The target is a LexA family protein from Bradyrhizobium: MSQKSGARFTEKQGHYLAFIYTYSHMFGRPPAEADMRRHFGVSPPSVHQMIVTLERNGLIRRRADTPRSIEILVRPENLPILSWLGIKPSKSL

The starting binder is a nanobody, numbered sequentially along its chain: DVQLVESGGGLVQPGGSLRLSCAASESIRNWPMLAWYRQGPGEQRELVAVIALSGIQNYADSVKGRFTISRDNAKNMVYLLMSNLRPEDTAVYYCNRVFMGPWGQGTQVTVSS

Backbone model:
Amino acid sequence: MSQKSGARFTEKQGHYLAFIYTYSHMFGRPPAEADMRRHFGVSPPSVHQMIVTLERNGLIRRRADTPRSIEILVRPENLPILSWLGIKPSKSL
Amino acid sequence: DVQLVESGGGLVQPGGSLRLSCAASESIRNWPMLAWYRQGPGEQRELVAVIALSGIQNYADSVKGRFTISRDNAKNMVYLLMSNLRPEDTAVYYCNRVFMGPWGQGTQVTVSS
């Protein structure tokens, strides 16, 4: 079994992070909460609570009261399924 | 709740083509992103192609130039046109909203001489 050292997030949290990252890659800007609500089919309070949780857990950063300001703090190589996007896990090379 | 049913798989020779279809049980008109995934024997499921509501597309490096994703919002359909197929494309293919479960049964694509 491949070791996933330091699992920092639940499966559901991972889905949100992966969506945010993919959306940002495709559109050149982060999703708004409404985009996440439509994608996941959940209520506005549920999306907001997830965003607060992700921020509290150090998985994202955002500016309060600024739509589309979410920044992913998890390295892409630690998110499942994102390597296919052609985004290099390390850009320090 | 929401159901996505994959079809169109089969056995094909290297260099061949297939078109996969995915039928949604409800309107996809407001879904920002839809994707095809695949899972080969003993492998993890991987994203193959993504299409946004805007029409913007992205692909895994291994399939760029050979696969084309499309969506028909009026028919609630997502498609994957696969060309110049290779043995390493052998997998069960799934469609879904980006990073959502549950998964359907998928459609098997087998590329073998």

All structures and binding outcomes here come from computation, and none from experiment.

What does V98T do to the starting design, the first template? V98, in the binder's CDR3, rests against target T22 and forms a backbone hydrogen bond with target H39. The variant is predicted to bind more weakly, and the template stays. No reliable pose emerges, so its contacts are unknown. Threonine is about the size of valine but replaces a methyl with a hydroxyl, which suggests that this spot prefers a nonpolar side chain.

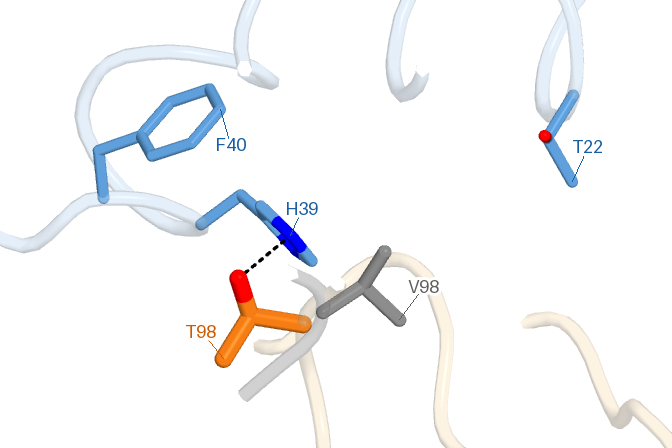
V98T is shown with target T22, H39 and F40, with the old side chain in gray, the new one in orange and the target's residues in blue. Dashes in these pictures mark polar contacts in a single prediction; a bond that most other predictions lack is treated as absent in the text.

How does Y59D fare, given that this CDR2 tyrosine only grazes target W84? It is a poorer predicted binder and is dropped. The model cannot place it with confidence, and so light a contact does not explain the loss. The tyrosine may help support the nanobody's own structure.

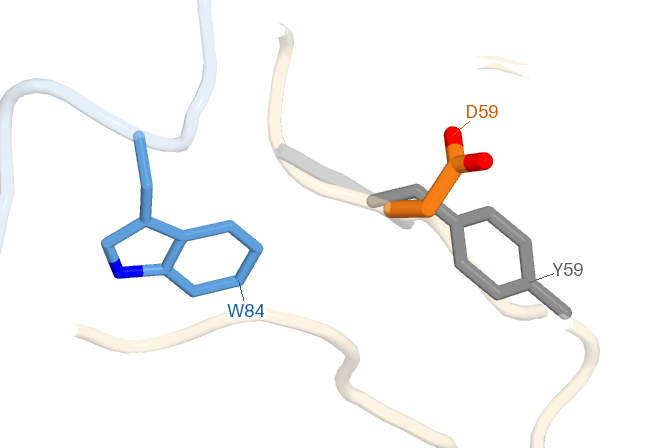
Y59D is shown near target W84, with the variant laid onto the earlier design's pose.

What happens when CDR3 takes R97H + F99W? Binder R97 lies against target H39 and hydrogen-bonds to its backbone. Binder F99 touches target H15, A18, I81 and L82, and its own backbone bonds to H15. The pair is predicted to bind more weakly, so neither mutation is kept. There is no trustworthy pose to inspect. Histidine may be too short to make arginine's bond, or tryptophan too bulky for its site, and this round cannot tell which.

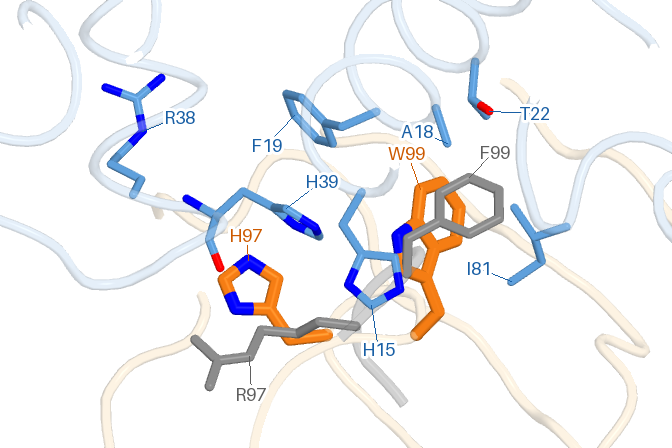
R97H + F99W is shown with target H15, A18, F19, T22, R38, H39 and I81.

What comes of N58E, at a CDR2 asparagine that brushes target H25, M26, W84 and L85? This design is predicted to bind more tightly and becomes the template. E58 settles against target H25, M26 and W84. The longer side chain probably turns glancing contacts into steady ones, and its carboxylate is a reasonable neighbor for a histidine.

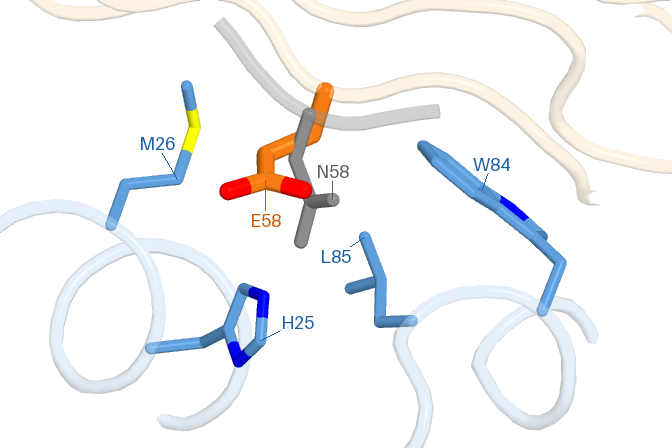
N58E is shown with target H25, M26, W84 and L85.

How does this template respond to V98F? The binder's valine contacts target T22 and has its backbone bond to target H39. Predicted binding is weaker, and the valine stays. F98 keeps both interactions and reaches target F19 as well, but binder R97 loses its hydrogen bond to the H39 backbone. In these surroundings, fitting the ring may shift the loop at a cost greater than the added contact repays.

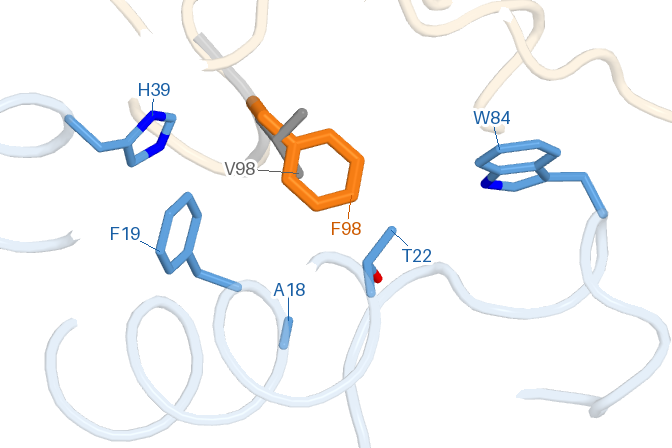
V98F is shown with target A18, F19, T22, H39 and W84.

What is the effect of S54A + G101T? S54 in CDR2 has only a faint contact with target F27, as does G101 in CDR3 with target H15. The result is a poorer predicted binder, and it is set aside. Neither new residue holds a lasting contact with the target. Losing the serine's hydroxyl or the glycine's backbone freedom could be responsible, but the two are not separated here.

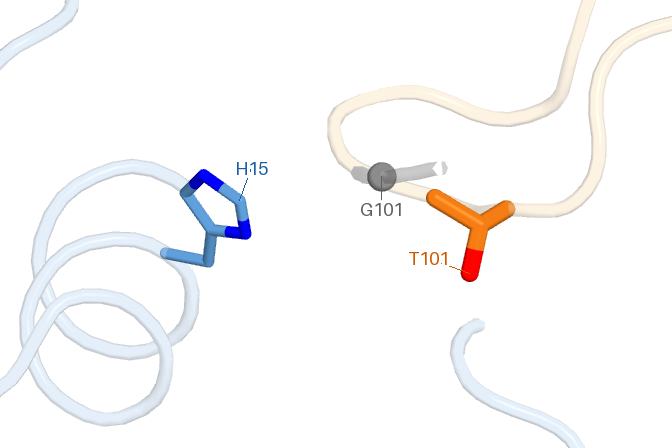
The G101T mutation of this pair is shown with target H15.

Where does S54Q + R97M lead? Binder S54 skims target F27, while binder R97 supplies the hydrogen bond to the backbone of target H39. The variant is predicted to bind far more weakly, leaving the template as it is. No dependable pose is found. Methionine is long like arginine but cannot donate that bond, which is a plausible cause, although the glutamine may contribute too.

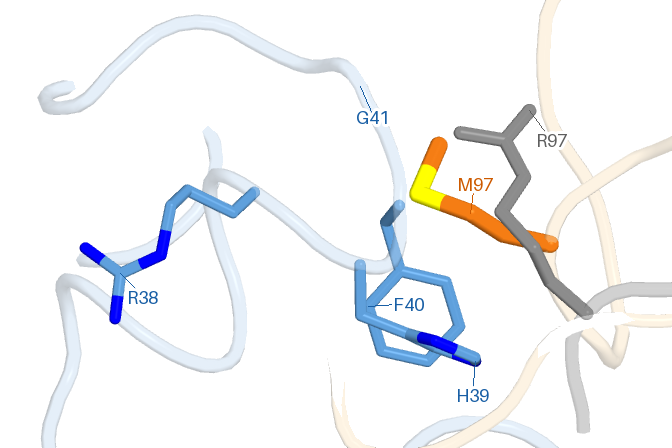
The R97M mutation of this pair is shown with target R38, H39, F40 and G41.

What does G101Y do on its own, at the binder glycine that just reaches target H15? It is predicted to bind more weakly and is not carried forward. Y101 does lie against target E11 and H15, and it hydrogen-bonds to E11, so the contacts do not account for the outcome. Both replacements tried here occur in poorer designs, which hints that the end of CDR3 needs backbone angles that glycine adopts most easily.

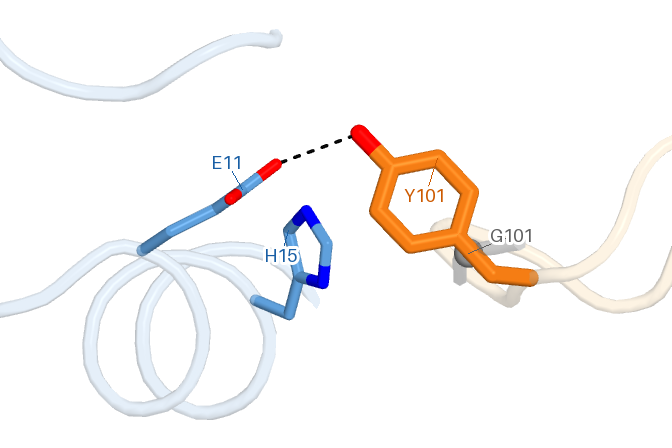
G101Y is shown with target E11 and H15.

How does S54N + I56R play out in CDR2? Binder S54 is marginally in touch with target F27, and binder I56 leans on target M26. The pair gives a better predicted binder, which takes over as the template. N54 sits against F27 and hydrogen-bonds to the backbone of M26. R56 keeps the M26 contact and bonds to the backbone of target H25. Elsewhere, binder P32 gains target Y23 and F27, and binder A52 gains M26.

These target residues lie at the end of a helix, where backbone carbonyls often lack partners. Asparagine and arginine can both donate to such groups, and arginine's hydrocarbon stem can stand in for isoleucine. That likely explains the gain, though the credit belongs to the pair.

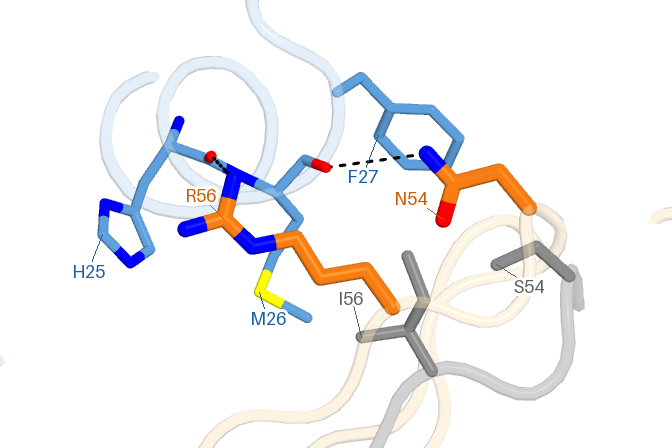
S54N + I56R is shown with target H25, M26 and F27.

What follows from F99S, when the binder's ring now touches target H15, A18, F19 and I81? Predicted binding is about the same, and the template keeps F99. The serine gives up the ring's broad contact but hydrogen-bonds with both the backbone and the side chain of H15, while binder V98 regains contact with target T22. The polar gains seem roughly to offset the lost nonpolar surface.

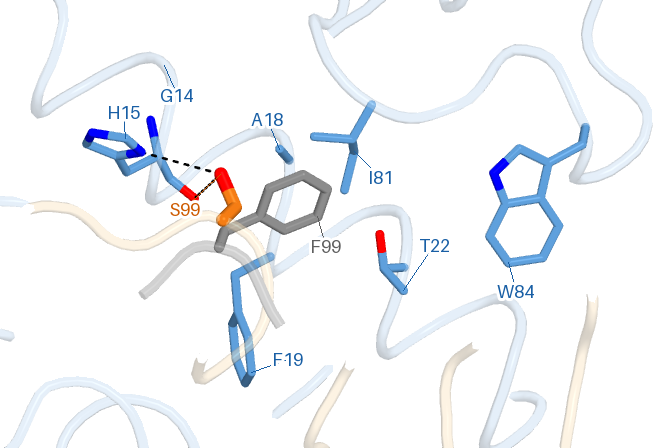
F99S is shown with target G14, H15, A18, F19, T22, I81 and W84.

How does the design take P32Y + V50T? P32 in CDR1 nestles among target Y23, F27 and H39, and V50 in CDR2 meets target M26. This is a much poorer predicted binder, and both mutations are discarded. The model settles on no convincing pose. Tyrosine may crowd the space that a compact, rigid proline fills, and threonine brings a hydroxyl to a nonpolar contact. Either or both could matter.

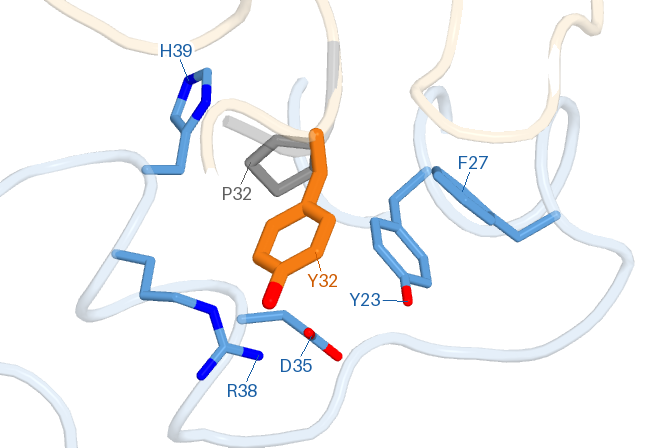
The P32Y mutation is shown with target Y23, F27, D35, R38 and H39, with the variant laid onto the earlier design's pose.

What results from M33L + V98F? M33 in CDR1 lies across target F19, T22, Y23 and M26, and binder V98 holds its backbone bond to target H39. Together the mutations are predicted to bind more tightly, and both enter the template. L33 keeps the methionine's partners. F98 retains the backbone bond and spreads over target A18, F19 and T22, while binder M100 loses its contact with H39.

V98F alone weakened predicted binding earlier, but this time R97 keeps its hydrogen bond. Positions 33 and 98 face the same stretch of target helix, so the shorter leucine may leave room for the ring. CDR2 has also changed in the meantime, and M33L is not tested alone, so this remains an inference.

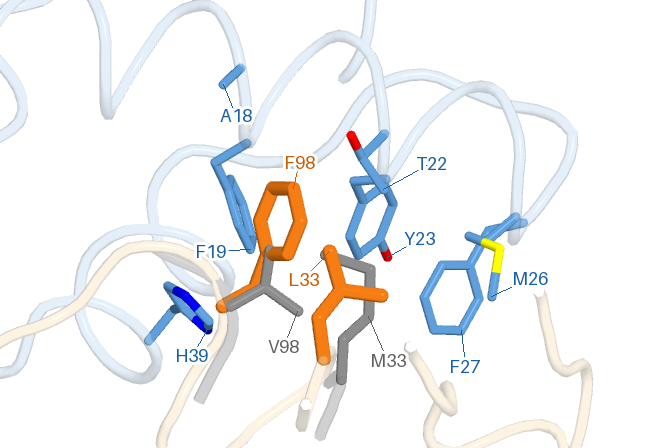
M33L + V98F is shown with target A18, F19, T22, Y23, M26, F27 and H39.

What does R97K make of the binder arginine's hydrogen bond to the backbone of target H39? Predicted binding is essentially unchanged, and R97 is retained. K97 bonds to the backbones of target R38 and H39 and lies against H39. A long, positively charged donor appears to be enough, consistent with the poorer predictions for the pairs that put histidine or methionine here.

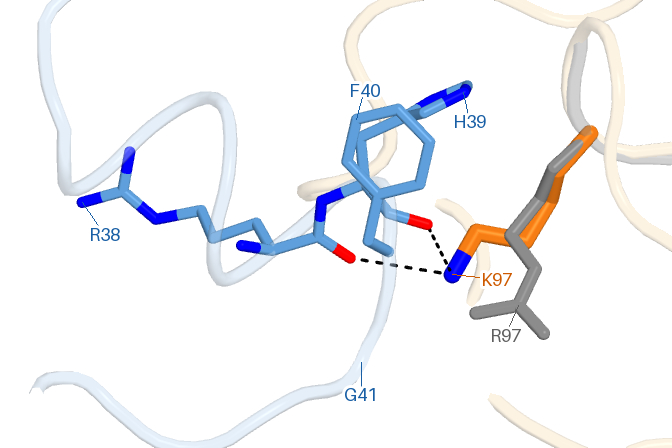
R97K is shown with target R38, H39, F40 and G41.

How does F99S fare with L33 and F98 in place? In this template, binder F99 contacts target H15, A18 and I81. The variant is a better predicted binder and becomes the template. S99 hydrogen-bonds to the backbone of H15, and binder F98 extends to I81. The same mutation was neutral beside V98. With a ring at position 98, the one at 99 probably competes for the same surface, and serine frees that space while providing a polar anchor.

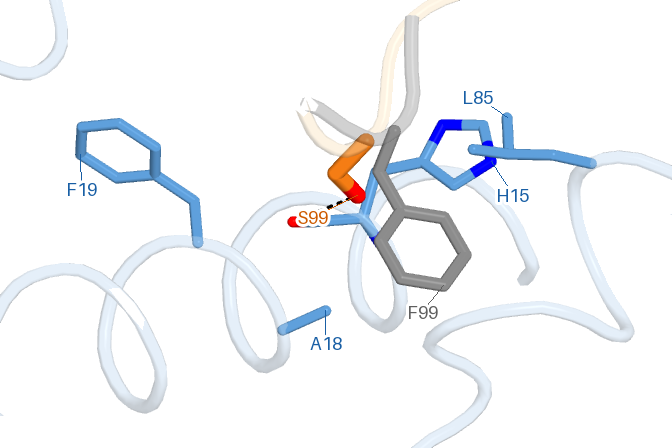
F99S is shown with target H15, A18, F19 and L85, with the old binder laid onto the new pose.

What about A52K, at the CDR2 alanine that sits against target M26 and F27? It is predicted to bind much more weakly, so the alanine remains. The variant cannot be placed reliably on the target. A long, charged lysine probably finds neither room nor a polar partner where a methyl group meets these nonpolar side chains.

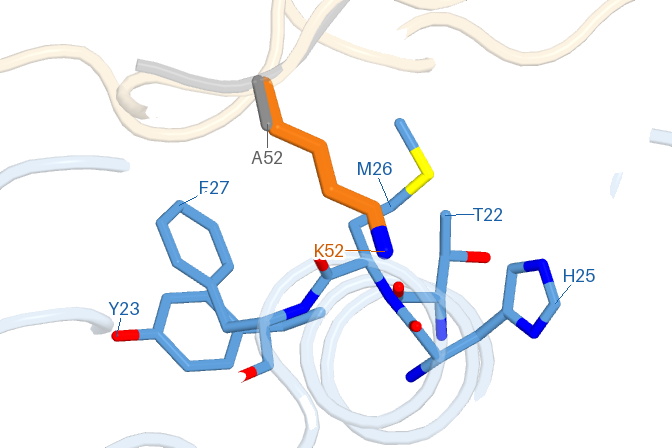
A52K is shown with target T22, Y23, H25, M26 and F27, with the variant laid onto the earlier design's pose.

What changes with N30G, where the CDR1 asparagine lightly touches target R38 and H39? The prediction hardly moves, and the template keeps N30. G30 still grazes R38, and binder R56 gains a hydrogen bond to target H25. The asparagine seems to contribute little from the rim of the interface.

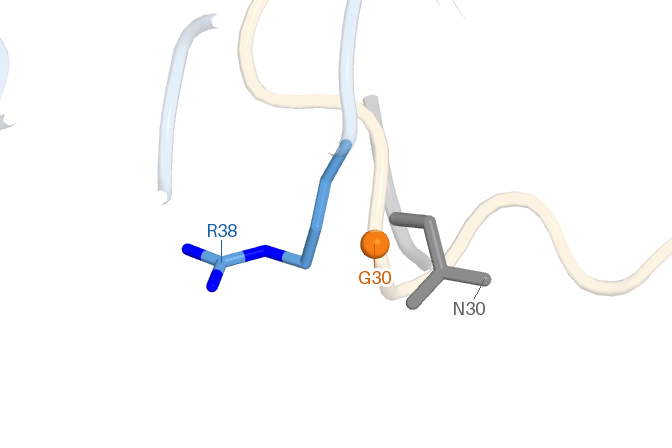
N30G is shown with target R38.

The best design overall carries M33L + S54N + I56R + N58E + V98F + F99S. It is predicted to bind far more tightly than the starting nanobody, with a confidently modelled interface.

Its sequence is: DVQLVESGGGLVQPGGSLRLSCAASESIRNWPLLAWYRQGPGEQRELVAVIALNGRQEYADSVKGRFTISRDNAKNMVYLLMSNLRPEDTAVYYCNRFSMGPWGQGTQVTVSS

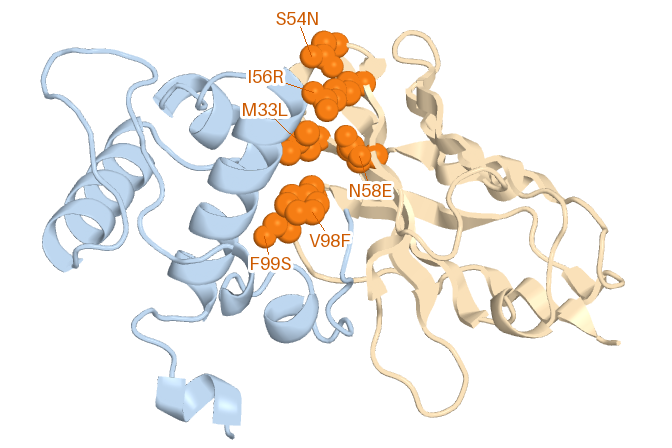
The whole final complex is shown with the target in pale blue, the binder in pale orange and the side chains that differ from the start as orange spheres.

The predictions favor a binder that covers the target's helical face at A18, F19, T22, Y23, M26 and F27 with well-fitted nonpolar side chains. Binder P32, L33, V50 and A52 provide compact ones, and F98 provides a ring that also reaches target I81, favored in the company of L33 and the revised CDR2. At the side, binder W31 and M100 meet target H39 and F40, respectively.

Around this core, the predictions favor hydrogen bonds, especially to the target's backbone. Binder N54 and R56 bond to the backbones of M26 and H25, and binder E58 bonds to H25. Arginine or lysine at binder position 97 reaches the H39 backbone, and a small serine at 99 reaches that of H15.

They disfavor lysine at binder position 52, threonine at 98, aspartate at 59 and replacing G101. Bulk at 32 and polarity at 50 are suspect as a pair, as are substitutes at 97 that lack a long donor. An added contact is not enough if it disturbs the loop that carries it, and CDR3 side chains are best judged together with their neighbors.